Interface mutations in a minibinder against a TerB family protein

A site that sets exposed nonpolar side chains among charged and hydroxyl groups poses a chemical problem: a binder has to cover the former without leaving the latter buried and unpaired. The site examined here, on a TerB family tellurite resistance protein from Flavobacterium, presented such a mixture on a largely helical surface and an adjoining loop. All structures and effects below came from computational prediction of the interface, and none was confirmed by experiment.

Target sequence: MLNKGLRDEEKIRIDNVLKTLRSLVFVPYPLNNTEKENIENQLKEIGLDFETLSSQKNEDLITLLMKLHFDWEHLEQFGDILIEFSKDENHNFTHKALAVYEYIQQESKVFSFGINTKIASAKNRS

Starting binder sequence: SLSPEDRAKLQALARRAIELMEEDLRKGELSGEDRAEDRRLIALLRKMAAGDADDADNKRILRRASRITLRPGLDDEIHEALLAIAKILRDN

Folding the sequences together gives this model.
């Protein structure tokens, strides 16, 4: 029973998915069908998809991300990815991104100047 | 439209990315397909560094940078330079 090795493997998987998503979202919008499919496949690697992101309430999404073992850096990166998704007119995840950033600000013991800037920017978008 | 500051950042990042990618090409370790892909992005980045890239060029840079940054084993400095360029383009 290798609980430590399993947690490390999950962290690596999340790291890789988020790194890949960072690359995939920096294309011209609107996203074409192939680009959407590639993003959806990566989300599914970590137990997510666009329907889940769209249909869940903000608190339920944050609970899900924490259940999936996202750490604070993972959460911030995911918030950033949600902002990029929101630049496609078919998706409005800005409120979810804001909720993620606010959760980090409220619950982490590590203050980040960058988080405050992202919160302000997300509020201006809505 | 790009602020003068963002335009200057973009030109500097483009010059840096070109330098890094050309050194990577000189190492001779890339496949023929990867070399061709890198040379096509470098050509566009040269237009960007000169201030000559138009909107169509910028869209091609975004798409090519996205593909190249997915490459396994890409130099971390190249990876970050291309994503920094992409972020400026996407934010404007």
């Amino acid at each position: 029973m290798l609980n430590k090795g399993l947690r490390d493997e999950e962290k690596i998987r999340i790291d890789n998915v988020l790194k890949t998503l960072r690359s995939l979202v920096f294309v011209p919008y609107p996203l074409n069908n192939t680009e959407k499919e590639n993003i959806e496949n990566q989300l599914k690697e970590i137990g997510l998809d666009f329907e889940t992101l769209s249909s869940q309430k903000n608190e339920d999404l944050i609970t899900l991300l924490m259940k999936l073992h996202f750490d604070w850096e993972h959460l911030e990166q995911f918030g950033d990815i949600l902002i990029e998704f929101s630049k496609d007119e078919n998706h409005n995840f800005t409120h979810k991104a804001l909720a993620v950033y606010e959760y980090i600000q409220q619950e982490s013991k590590v203050f980040s100047f960058g988080i405050n800037t992202k919160i302000a920017s997300a509020k201006n978008r809505s | 439209s790009l602020s003068p500051e963002d335009r200057a950042k973009l030109q500097a990042l483009a010059r840096r990315a070109i330098e890094l990618m050309e050194e990577d090409l000189r190492k001779g370790e890339l496949s023929g397909e990867d070399r061709a892909e890198d040379r096509r992005l470098i050509a566009l980045l040269r237009k960007m560094a000169a201030g000559d890239a138009d909107d169509a060029d910028n869209k091609r840079i975004l798409r090519r940078a996205s593909r190249i940054t997915l490459r396994p084993g890409l130099d971390d400095e190249i990876h970050e330079a291309l994503l920094a360029i992409a972020k400026i383009l996407r934010d404007n």

The 92-residue binder faced the target with helices 3 and 4. Each variant was made from and compared with the reference, meaning the best design up to that point, initially the starting sequence. Target residues are identified as such; all other residues, and all mutations, belong to the binder.

Variant 1. The mutation p.Ala86Leu enlarged a helix 4 side chain that lay against target Phe26. Predicted binding was weaker, and the mutation was not kept. The complex could not be modelled with confidence, so no contacts were available to explain the loss. Leucine may have fitted poorly among the starting design's other side chains.

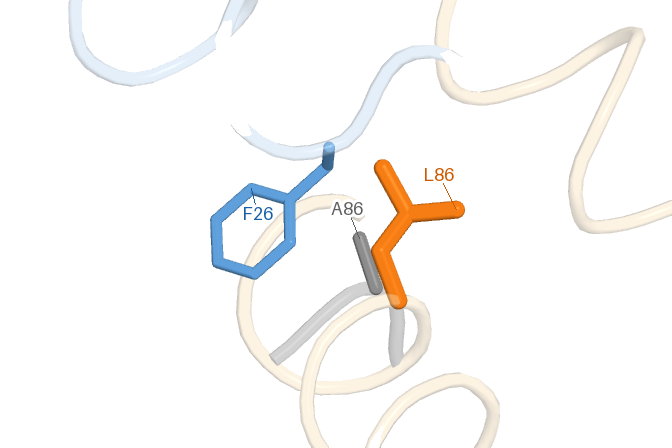
The p.Ala86Leu site beside target Phe26, with the old side chain in gray, the new one in orange and the target residue in blue. These views use one predicted model apiece and draw its polar contacts as dashes; some don't hold up in repeat predictions, and the text doesn't count them.

Variant 2. In p.Leu70Phe + p.Arg90Met + p.Asp91Ala, the original Leu70 had touched target Thr20 and Ser23. Arg90 had hydrogen-bonded to the backbone of target Val25, Val27 and Glu84, contacted target Phe26 and formed a salt bridge with target Glu84, while Asp91 had paired with target Lys87. Predicted binding was much weaker, and no reliable placement emerged. Methionine and alanine cannot supply those polar interactions, a plausible cause that could not be separated from the added bulk at position 70.

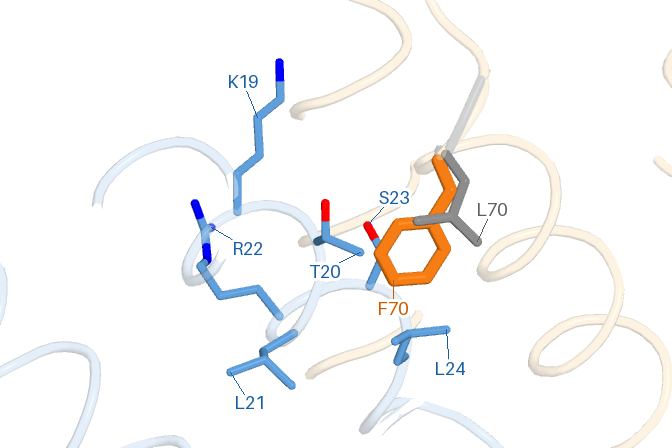
The p.Leu70Phe site, with the variant overlaid on the reference pose, beside target Lys19 through Leu24.

Variant 3. Before p.Arg63Phe + p.Leu83Tyr + p.Lys87Met, Arg63 had rested on target Pro28, Leu83 had grazed target Arg22 and Ser23, and binder Lys87 had lain against target Phe26. The combination greatly reduced predicted binding and left the binder's position uncertain. Crowding by a rigid aromatic ring at position 83 was one possible reason.

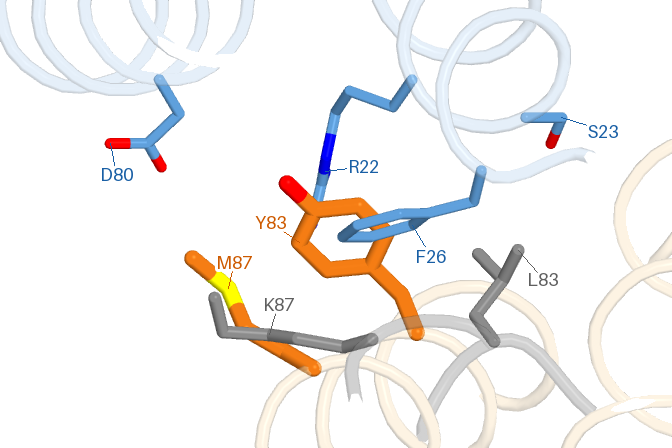
The p.Leu83Tyr + p.Lys87Met sites with target Arg22, Ser23, Phe26 and Asp80.

Variant 4. The set p.Asp34Glu + p.Asp38Ser + p.Leu62Arg altered two helix 2 residues without persistent target contacts and a helix 3 leucine that touched target Val27 and Pro28. Predicted binding was essentially unchanged, and the starting design remained the reference. Arg62 still met target Pro28 and hydrogen-bonded to the backbone of target Phe26, but no longer touched target Val27. The polar gain and the nonpolar loss may have cancelled.

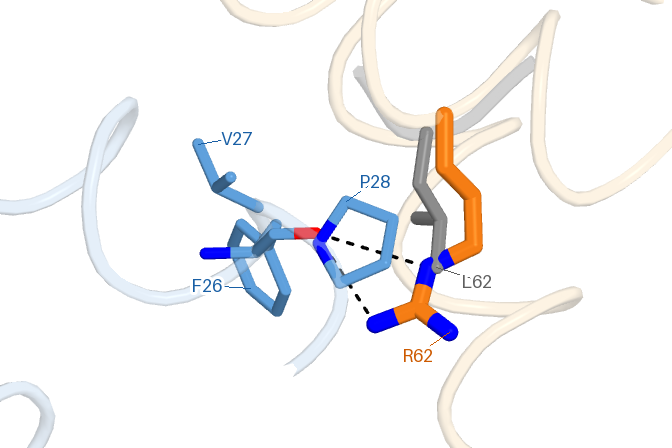
The p.Leu62Arg site with target Phe26, Val27 and Pro28.

Variant 5. In p.Lys59Phe + p.Ser66Val + p.Ala86Leu, the outgoing Lys59 had contacted target Pro28, Ser66 had hydrogen-bonded to the backbone of target Ser23, and Ala86 had touched target Phe26. Predicted binding was much stronger, and this variant became the reference. Val66 lay against target Phe26 and Val27, Leu86 and Leu83 both met target Phe26, and Phe59 had no lasting contact. Hydrogen bonds also appeared between His79 and target Ser23, and between the Leu74 backbone and target Lys19. Fuller nonpolar cover of target Phe26 probably helped. Since Leu86 alone had been unfavorable, its effect appeared to depend on the accompanying mutations, or to be outweighed by them.

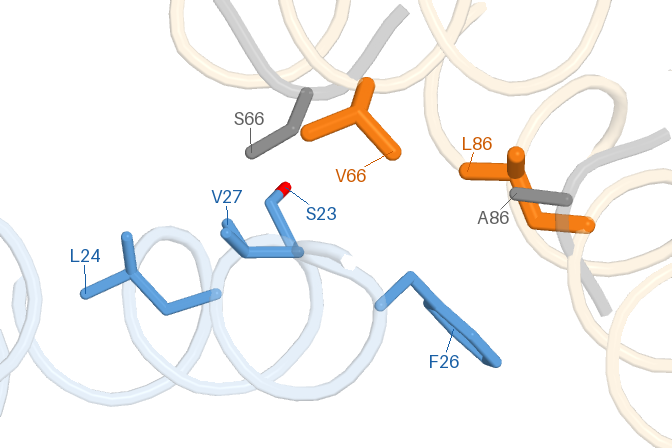
The p.Ser66Val + p.Ala86Leu sites with target Ser23, Leu24, Phe26 and Val27.

Variant 6. The mutation p.Leu83Ile moved the branch point of a side chain that now contacted target Arg22 and Phe26. This reduced predicted binding. Ile83 retained target Phe26 but touched target Ser23 in place of Arg22, suggesting that leucine's shape suited these surroundings better.

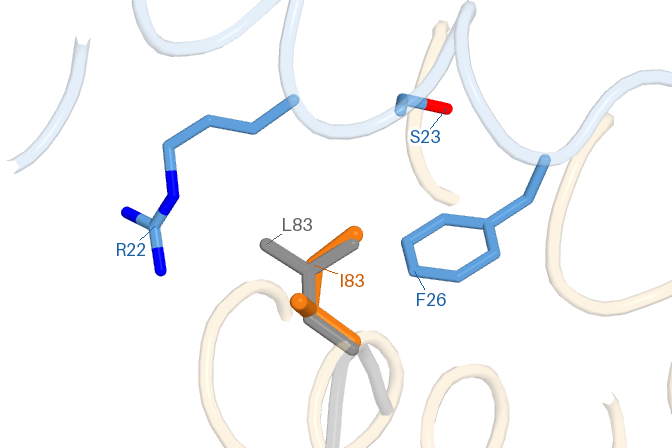
The p.Leu83Ile site with target Arg22, Ser23 and Phe26.

Variant 7. With p.Thr69Ser, a methyl group was removed from a helix 3 residue that hydrogen-bonded to target Ser23 through both backbone and side chain. Predicted binding improved, and the variant was carried forward as the reference. Ser69 made the same bonds, so the contacts did not explain the gain. The unbranched side chain may have positioned its hydroxyl more easily.

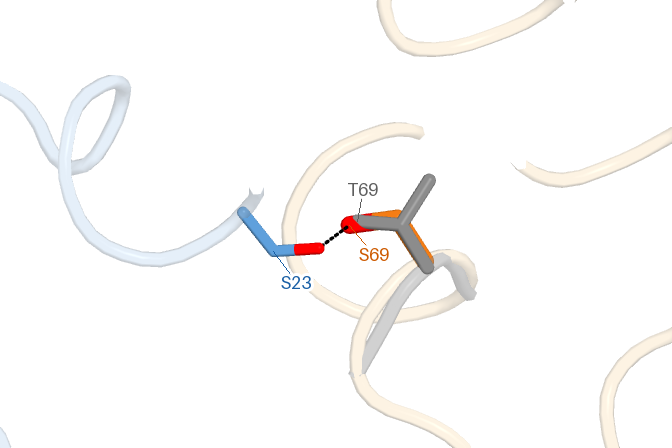
The p.Thr69Ser site with target Ser23.

Variant 8. Of the residues replaced in p.Arg67Lys + p.His79Phe + p.Leu83Ile + p.Leu86Thr, Arg67 had no persistent partner, while His79 had touched target Lys19 and hydrogen-bonded to target Ser23. Leu83 had contacted target Arg22 and, together with Leu86, target Phe26. Predicted binding was weaker. Phe79 lay along target Lys19 and Arg22, and Ile83 and Thr86 still reached target Phe26, but backbone hydrogen bonds involving Ser69, Leu74 and Arg90 disappeared. Those losses, or the smaller and more polar threonine beside an aromatic ring, could have contributed.

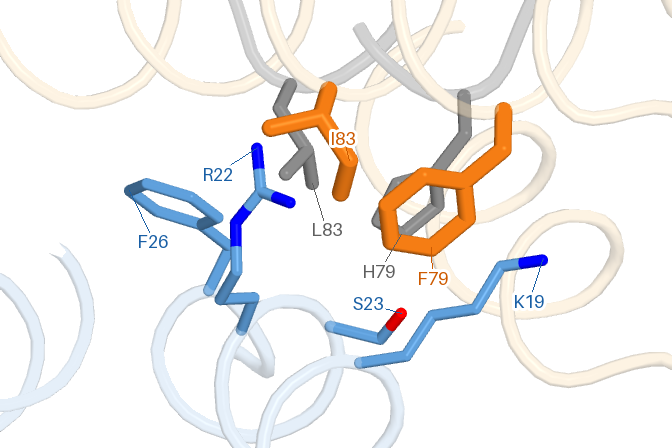
The p.His79Phe + p.Leu83Ile sites with target Lys19, Arg22, Ser23 and Phe26.

Variant 9. The mutation p.Asp76Ser replaced a helix 4 carboxylate that formed a salt bridge with target Lys19. Predicted binding was reduced. Ser76 made no sustained contact, and Arg90 lost its hydrogen bond to the backbone of target Glu84. As this was the only mutation, the result suggested that the charge pair was useful and that a short, neutral hydroxyl could not substitute.

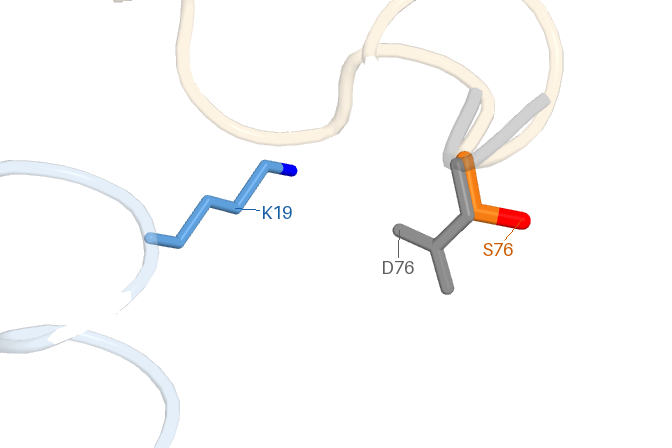
The p.Asp76Ser site with target Lys19.

Variant 10. Before p.Phe59Leu + p.Leu74Ile + p.Leu86His, Phe59 had brushed target Pro28, the backbone of loop residue Leu74 had hydrogen-bonded to target Lys19, and Leu86 had rested on target Phe26. Predicted binding was far weaker, with no dependable model of the complex. The first two mutations preserved nonpolar character, making the polar imidazole beside target Phe26 the likeliest, though unproven, cause.

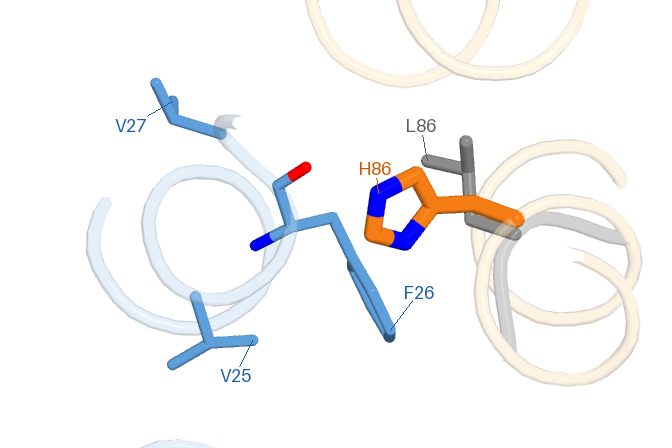
The p.Leu86His site, with the variant overlaid on the reference pose, beside target Val25, Phe26 and Val27.

Variant 11. Four leucines were exchanged in p.Leu62His + p.Leu70Lys + p.Leu83Ala + p.Leu86Lys. Leu62 had contacted target Pro28; Leu70, target Thr20, Ser23 and Leu24; Leu83, target Arg22 and Phe26; and Leu86, target Phe26. Predicted binding was sharply reduced, and the binder could not be placed reliably. The loss of so much nonpolar surface, together with the cost of burying lysine charges, offered a likely explanation.

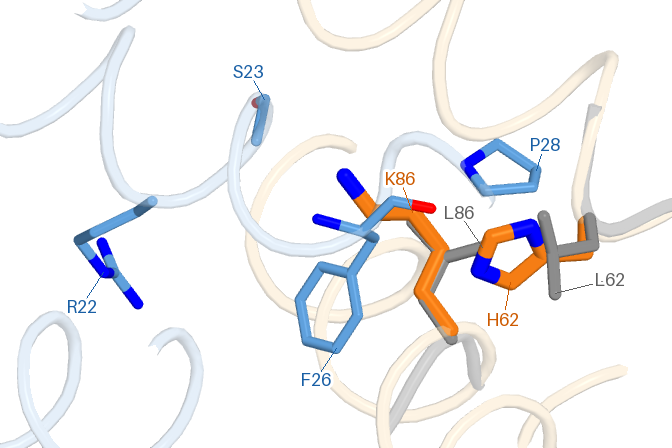
The p.Leu62His + p.Leu86Lys sites, with the variant overlaid on the reference pose, beside target Arg22, Ser23, Phe26 and Pro28.

Variant 12. The set p.Phe59Ile + p.Ser69Gln + p.Asp76Ile + p.Leu86His changed residues that had, respectively, skimmed target Pro28, hydrogen-bonded to target Ser23, paired with target Lys19 and lain against target Phe26. Much weaker predicted binding followed, and the bound arrangement was uncertain. Removal of Asp76 had already been costly alone and probably contributed, while the longer Gln69 and the polar His86 may have added to the loss.

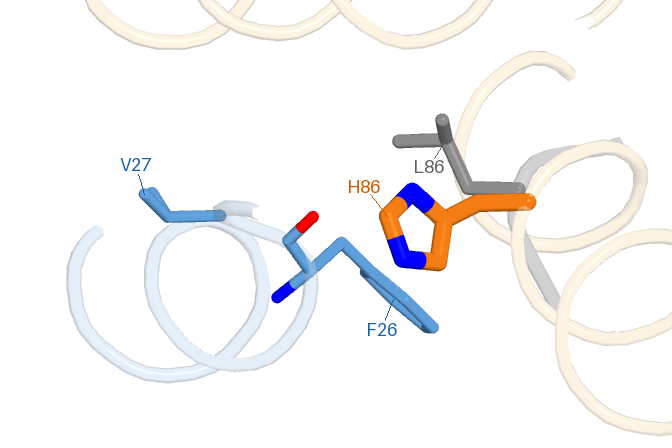
The p.Leu86His site, with the variant overlaid on the reference pose, beside target Phe26 and Val27.

Variant 13. The mutation p.Leu83Phe put an aromatic ring where leucine had touched target Arg22 and Phe26. Predicted binding was greatly reduced, and no trustworthy complex was obtained. Both side chains are nonpolar, so size or shape was the probable obstacle, consistent with the result for the tyrosine-containing variant 3.

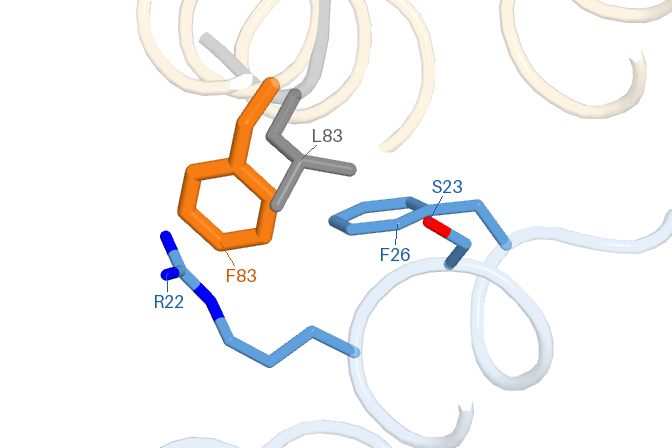
The p.Leu83Phe site with target Arg22, Ser23 and Phe26.

Variant 14. In p.Leu62Ala + p.Arg63Lys + p.His79Phe + p.Leu83Ile, the former Leu62 had touched target Pro28, and Arg63 had lacked a steady partner. His79 had engaged target Lys19 and Ser23, and Leu83 had met target Arg22 and Phe26. Predicted binding was stronger, making this the new reference. Ala62 still reached target Pro28, Lys63 grazed target Glu35, Phe79 lay along target Lys19 and Arg22, and Ile83 contacted target Phe26. Arg90 gained a hydrogen bond to the backbone of target Val27, although the backbone bonds of Ser69 and Leu74 were lost. Phe79 may have covered the aliphatic part of target Arg22 that Ile83 no longer touched. The same pair had appeared in the weaker variant 8, however, so the difference presumably lay in retaining Leu86 and Arg67 or in changing positions 62 and 63.

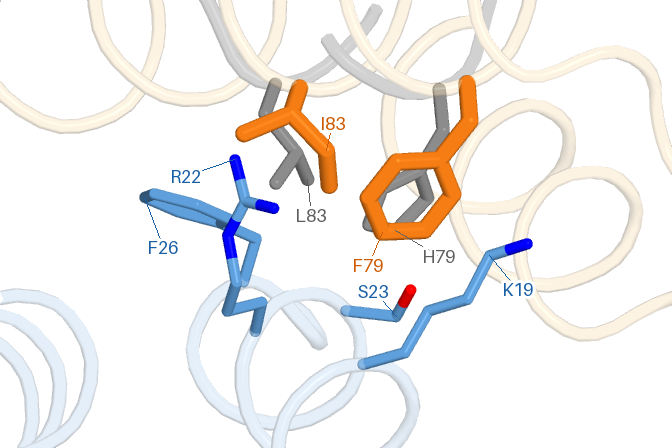
The p.His79Phe + p.Leu83Ile sites with target Lys19, Arg22, Ser23 and Phe26.

Variant 15. Three aromatic residues entered with p.Lys63Trp + p.Leu70Phe + p.Leu74Tyr. Lys63 had only brushed target Glu35, Leu70 had contacted target Thr20 and Ser23, and Leu74 had no lasting contact. Predicted binding was weaker. Trp63 reached target Val27, Tyr29 and Glu35, and the Tyr74 backbone bonded to target Lys19, but Phe70 kept only target Thr20. Ile83 also left target Phe26, and Asp91 lost its salt bridge with target Lys87. The larger rings may have shifted the binder, gaining peripheral contacts at the expense of those on helix 4.

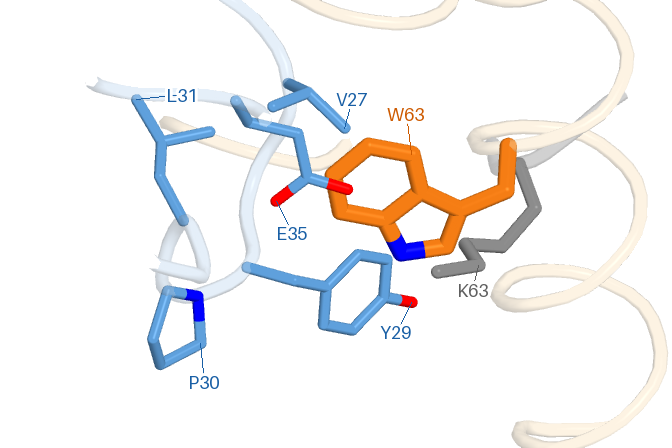
The p.Lys63Trp site, with the reference binder overlaid on the variant's pose, beside target Val27, Tyr29, Pro30, Leu31 and Glu35.

Variant 16. The mutation p.Lys87Tyr replaced the binder lysine that lay against target Phe26. It reduced predicted binding. Tyr87 contacted target Phe26 and Glu84, but Ala62 lost target Pro28 and Arg90 lost its hydrogen bond to the backbone of target Val27. Accommodating a rigid ring in place of a flexible chain may have disturbed the fit against the target loop.

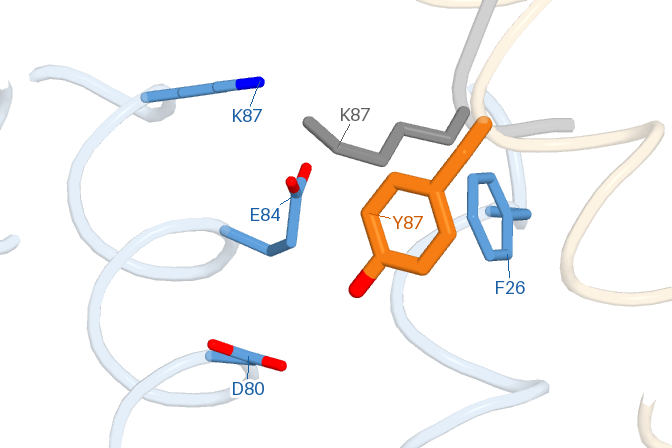
The p.Lys87Tyr site with target Phe26, Asp80, Glu84 and Lys87.

Variant 17. Before p.Ser69His + p.Leu70Glu + p.Leu86Val + p.Asp91Gln, Ser69 had hydrogen-bonded to target Ser23, Leu70 had touched target Thr20 and Ser23, Leu86 had met target Phe26, and Asp91 had paired with target Lys87. Predicted binding was much weaker, and the interface could not be resolved with confidence. Crowding at position 69, a buried carboxylate at 70, shorter reach at 86 and the missing charge at 91 were all possible causes.

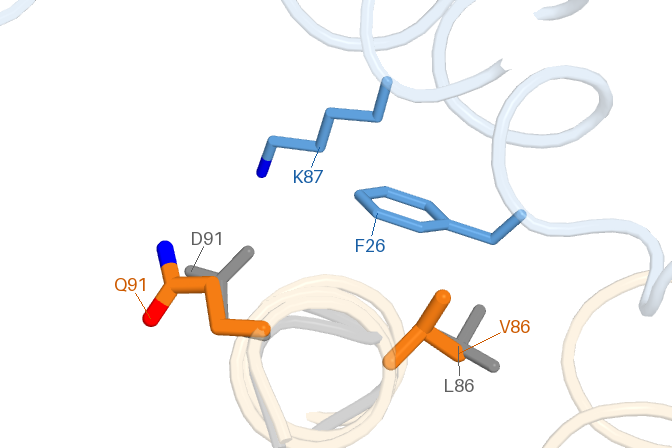
The p.Leu86Val + p.Asp91Gln sites, with the variant overlaid on the reference pose, beside target Phe26 and Lys87.

Variant 18. The mutation p.Lys63Arg restored the starting residue at a position in marginal contact with target Glu35. Predicted binding was about unchanged, and the reference kept Lys63. Arg63 lay against target Tyr29. The position seemed to accept either long basic side chain, which argued against Lys63 as the source of the gain in variant 14.

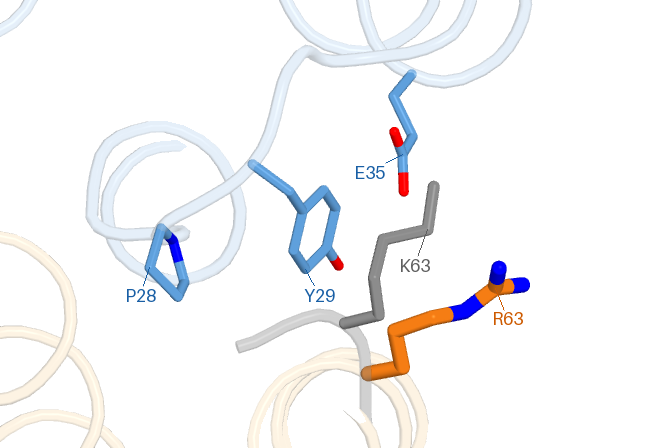
The p.Lys63Arg site with target Pro28, Tyr29 and Glu35.

Variant 19. The set p.Phe79Met + p.Ile83Lys + p.Leu86Phe + p.Arg90Ala ran along helix 4. Phe79 had contacted target Lys19 and Arg22, and Ile83 and Leu86 had met target Phe26. Arg90 had touched target Val25 and Phe26 while hydrogen-bonding to the backbone of target Val25 and Val27. Predicted binding was greatly reduced, with no reliable bound geometry. New charge and bulk beside target Phe26, along with removal of the arginine's hydrogen-bond donors, probably contributed in unknown proportions.

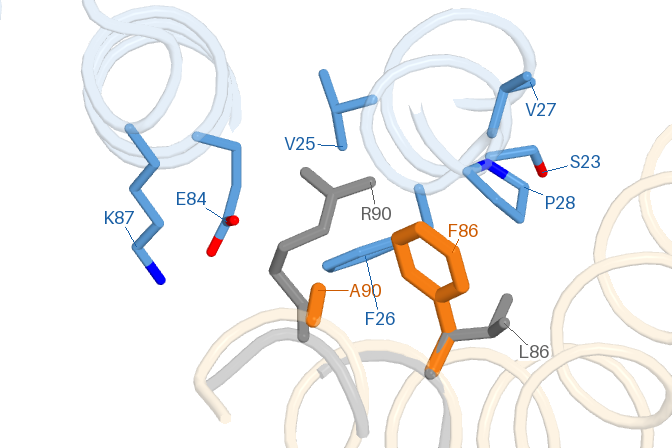
The p.Arg90Ala + p.Leu86Phe sites, with the variant overlaid on the reference pose, beside target Ser23, Val25 through Pro28, Glu84 and Lys87.

The best design overall was variant 14, which accumulated p.Lys59Phe + p.Leu62Ala + p.Arg63Lys + p.Ser66Val + p.Thr69Ser + p.His79Phe + p.Leu83Ile + p.Ala86Leu. Its predicted binding was much stronger than that of the starting design, and its interface was modelled with confidence.

Final binder sequence: SLSPEDRAKLQALARRAIELMEEDLRKGELSGEDRAEDRRLIALLRKMAAGDADDADNFRIAKRAVRISLRPGLDDEIFEALIAILKILRDN

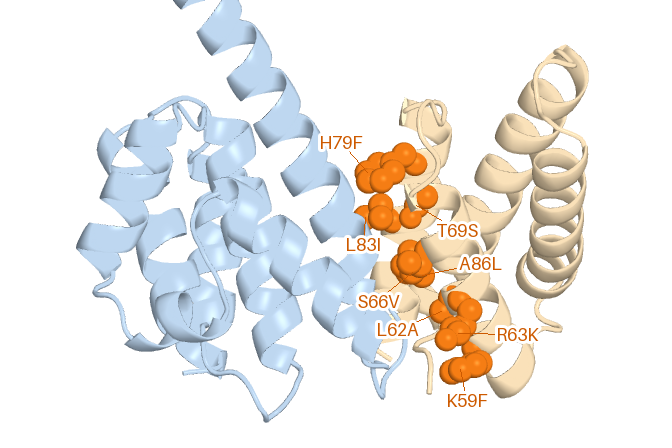
The whole final complex, with the target in pale blue, the binder in pale orange and side chains that differ from the start as orange spheres.

Taken together, the predictions favored medium-sized aliphatic side chains over target Phe26 and Val27, supplied by Val66, Leu86 and either leucine or isoleucine at position 83. These choices depended on context, since Leu86 and Ile83 each reduced predicted binding when introduced alone and were retained only in combinations. Binder Lys87 also lay against target Phe26, Ala62 sufficed to touch target Pro28, Leu70 covered target Thr20 and Ser23, and Phe79 lay along target Lys19 and Arg22.

Around this nonpolar center, the predictions favored a small hydroxyl residue at position 69 for target Ser23 and a carboxylate at 76 for target Lys19, each supported by a single mutation. The best design also paired Glu80 with target Arg22, Asp91 with target Lys87, and Arg90 with the backbone of target Val25 and Val27, although none of these was tested alone. The predictions disfavored aromatic rings at binder positions 83 and 87 and, on the less direct evidence of combined mutations, polar or charged residues at 83 and 86, replacement of Leu70 or Arg90, and bulky additions that gained edge contacts while loosening the cover of target Phe26.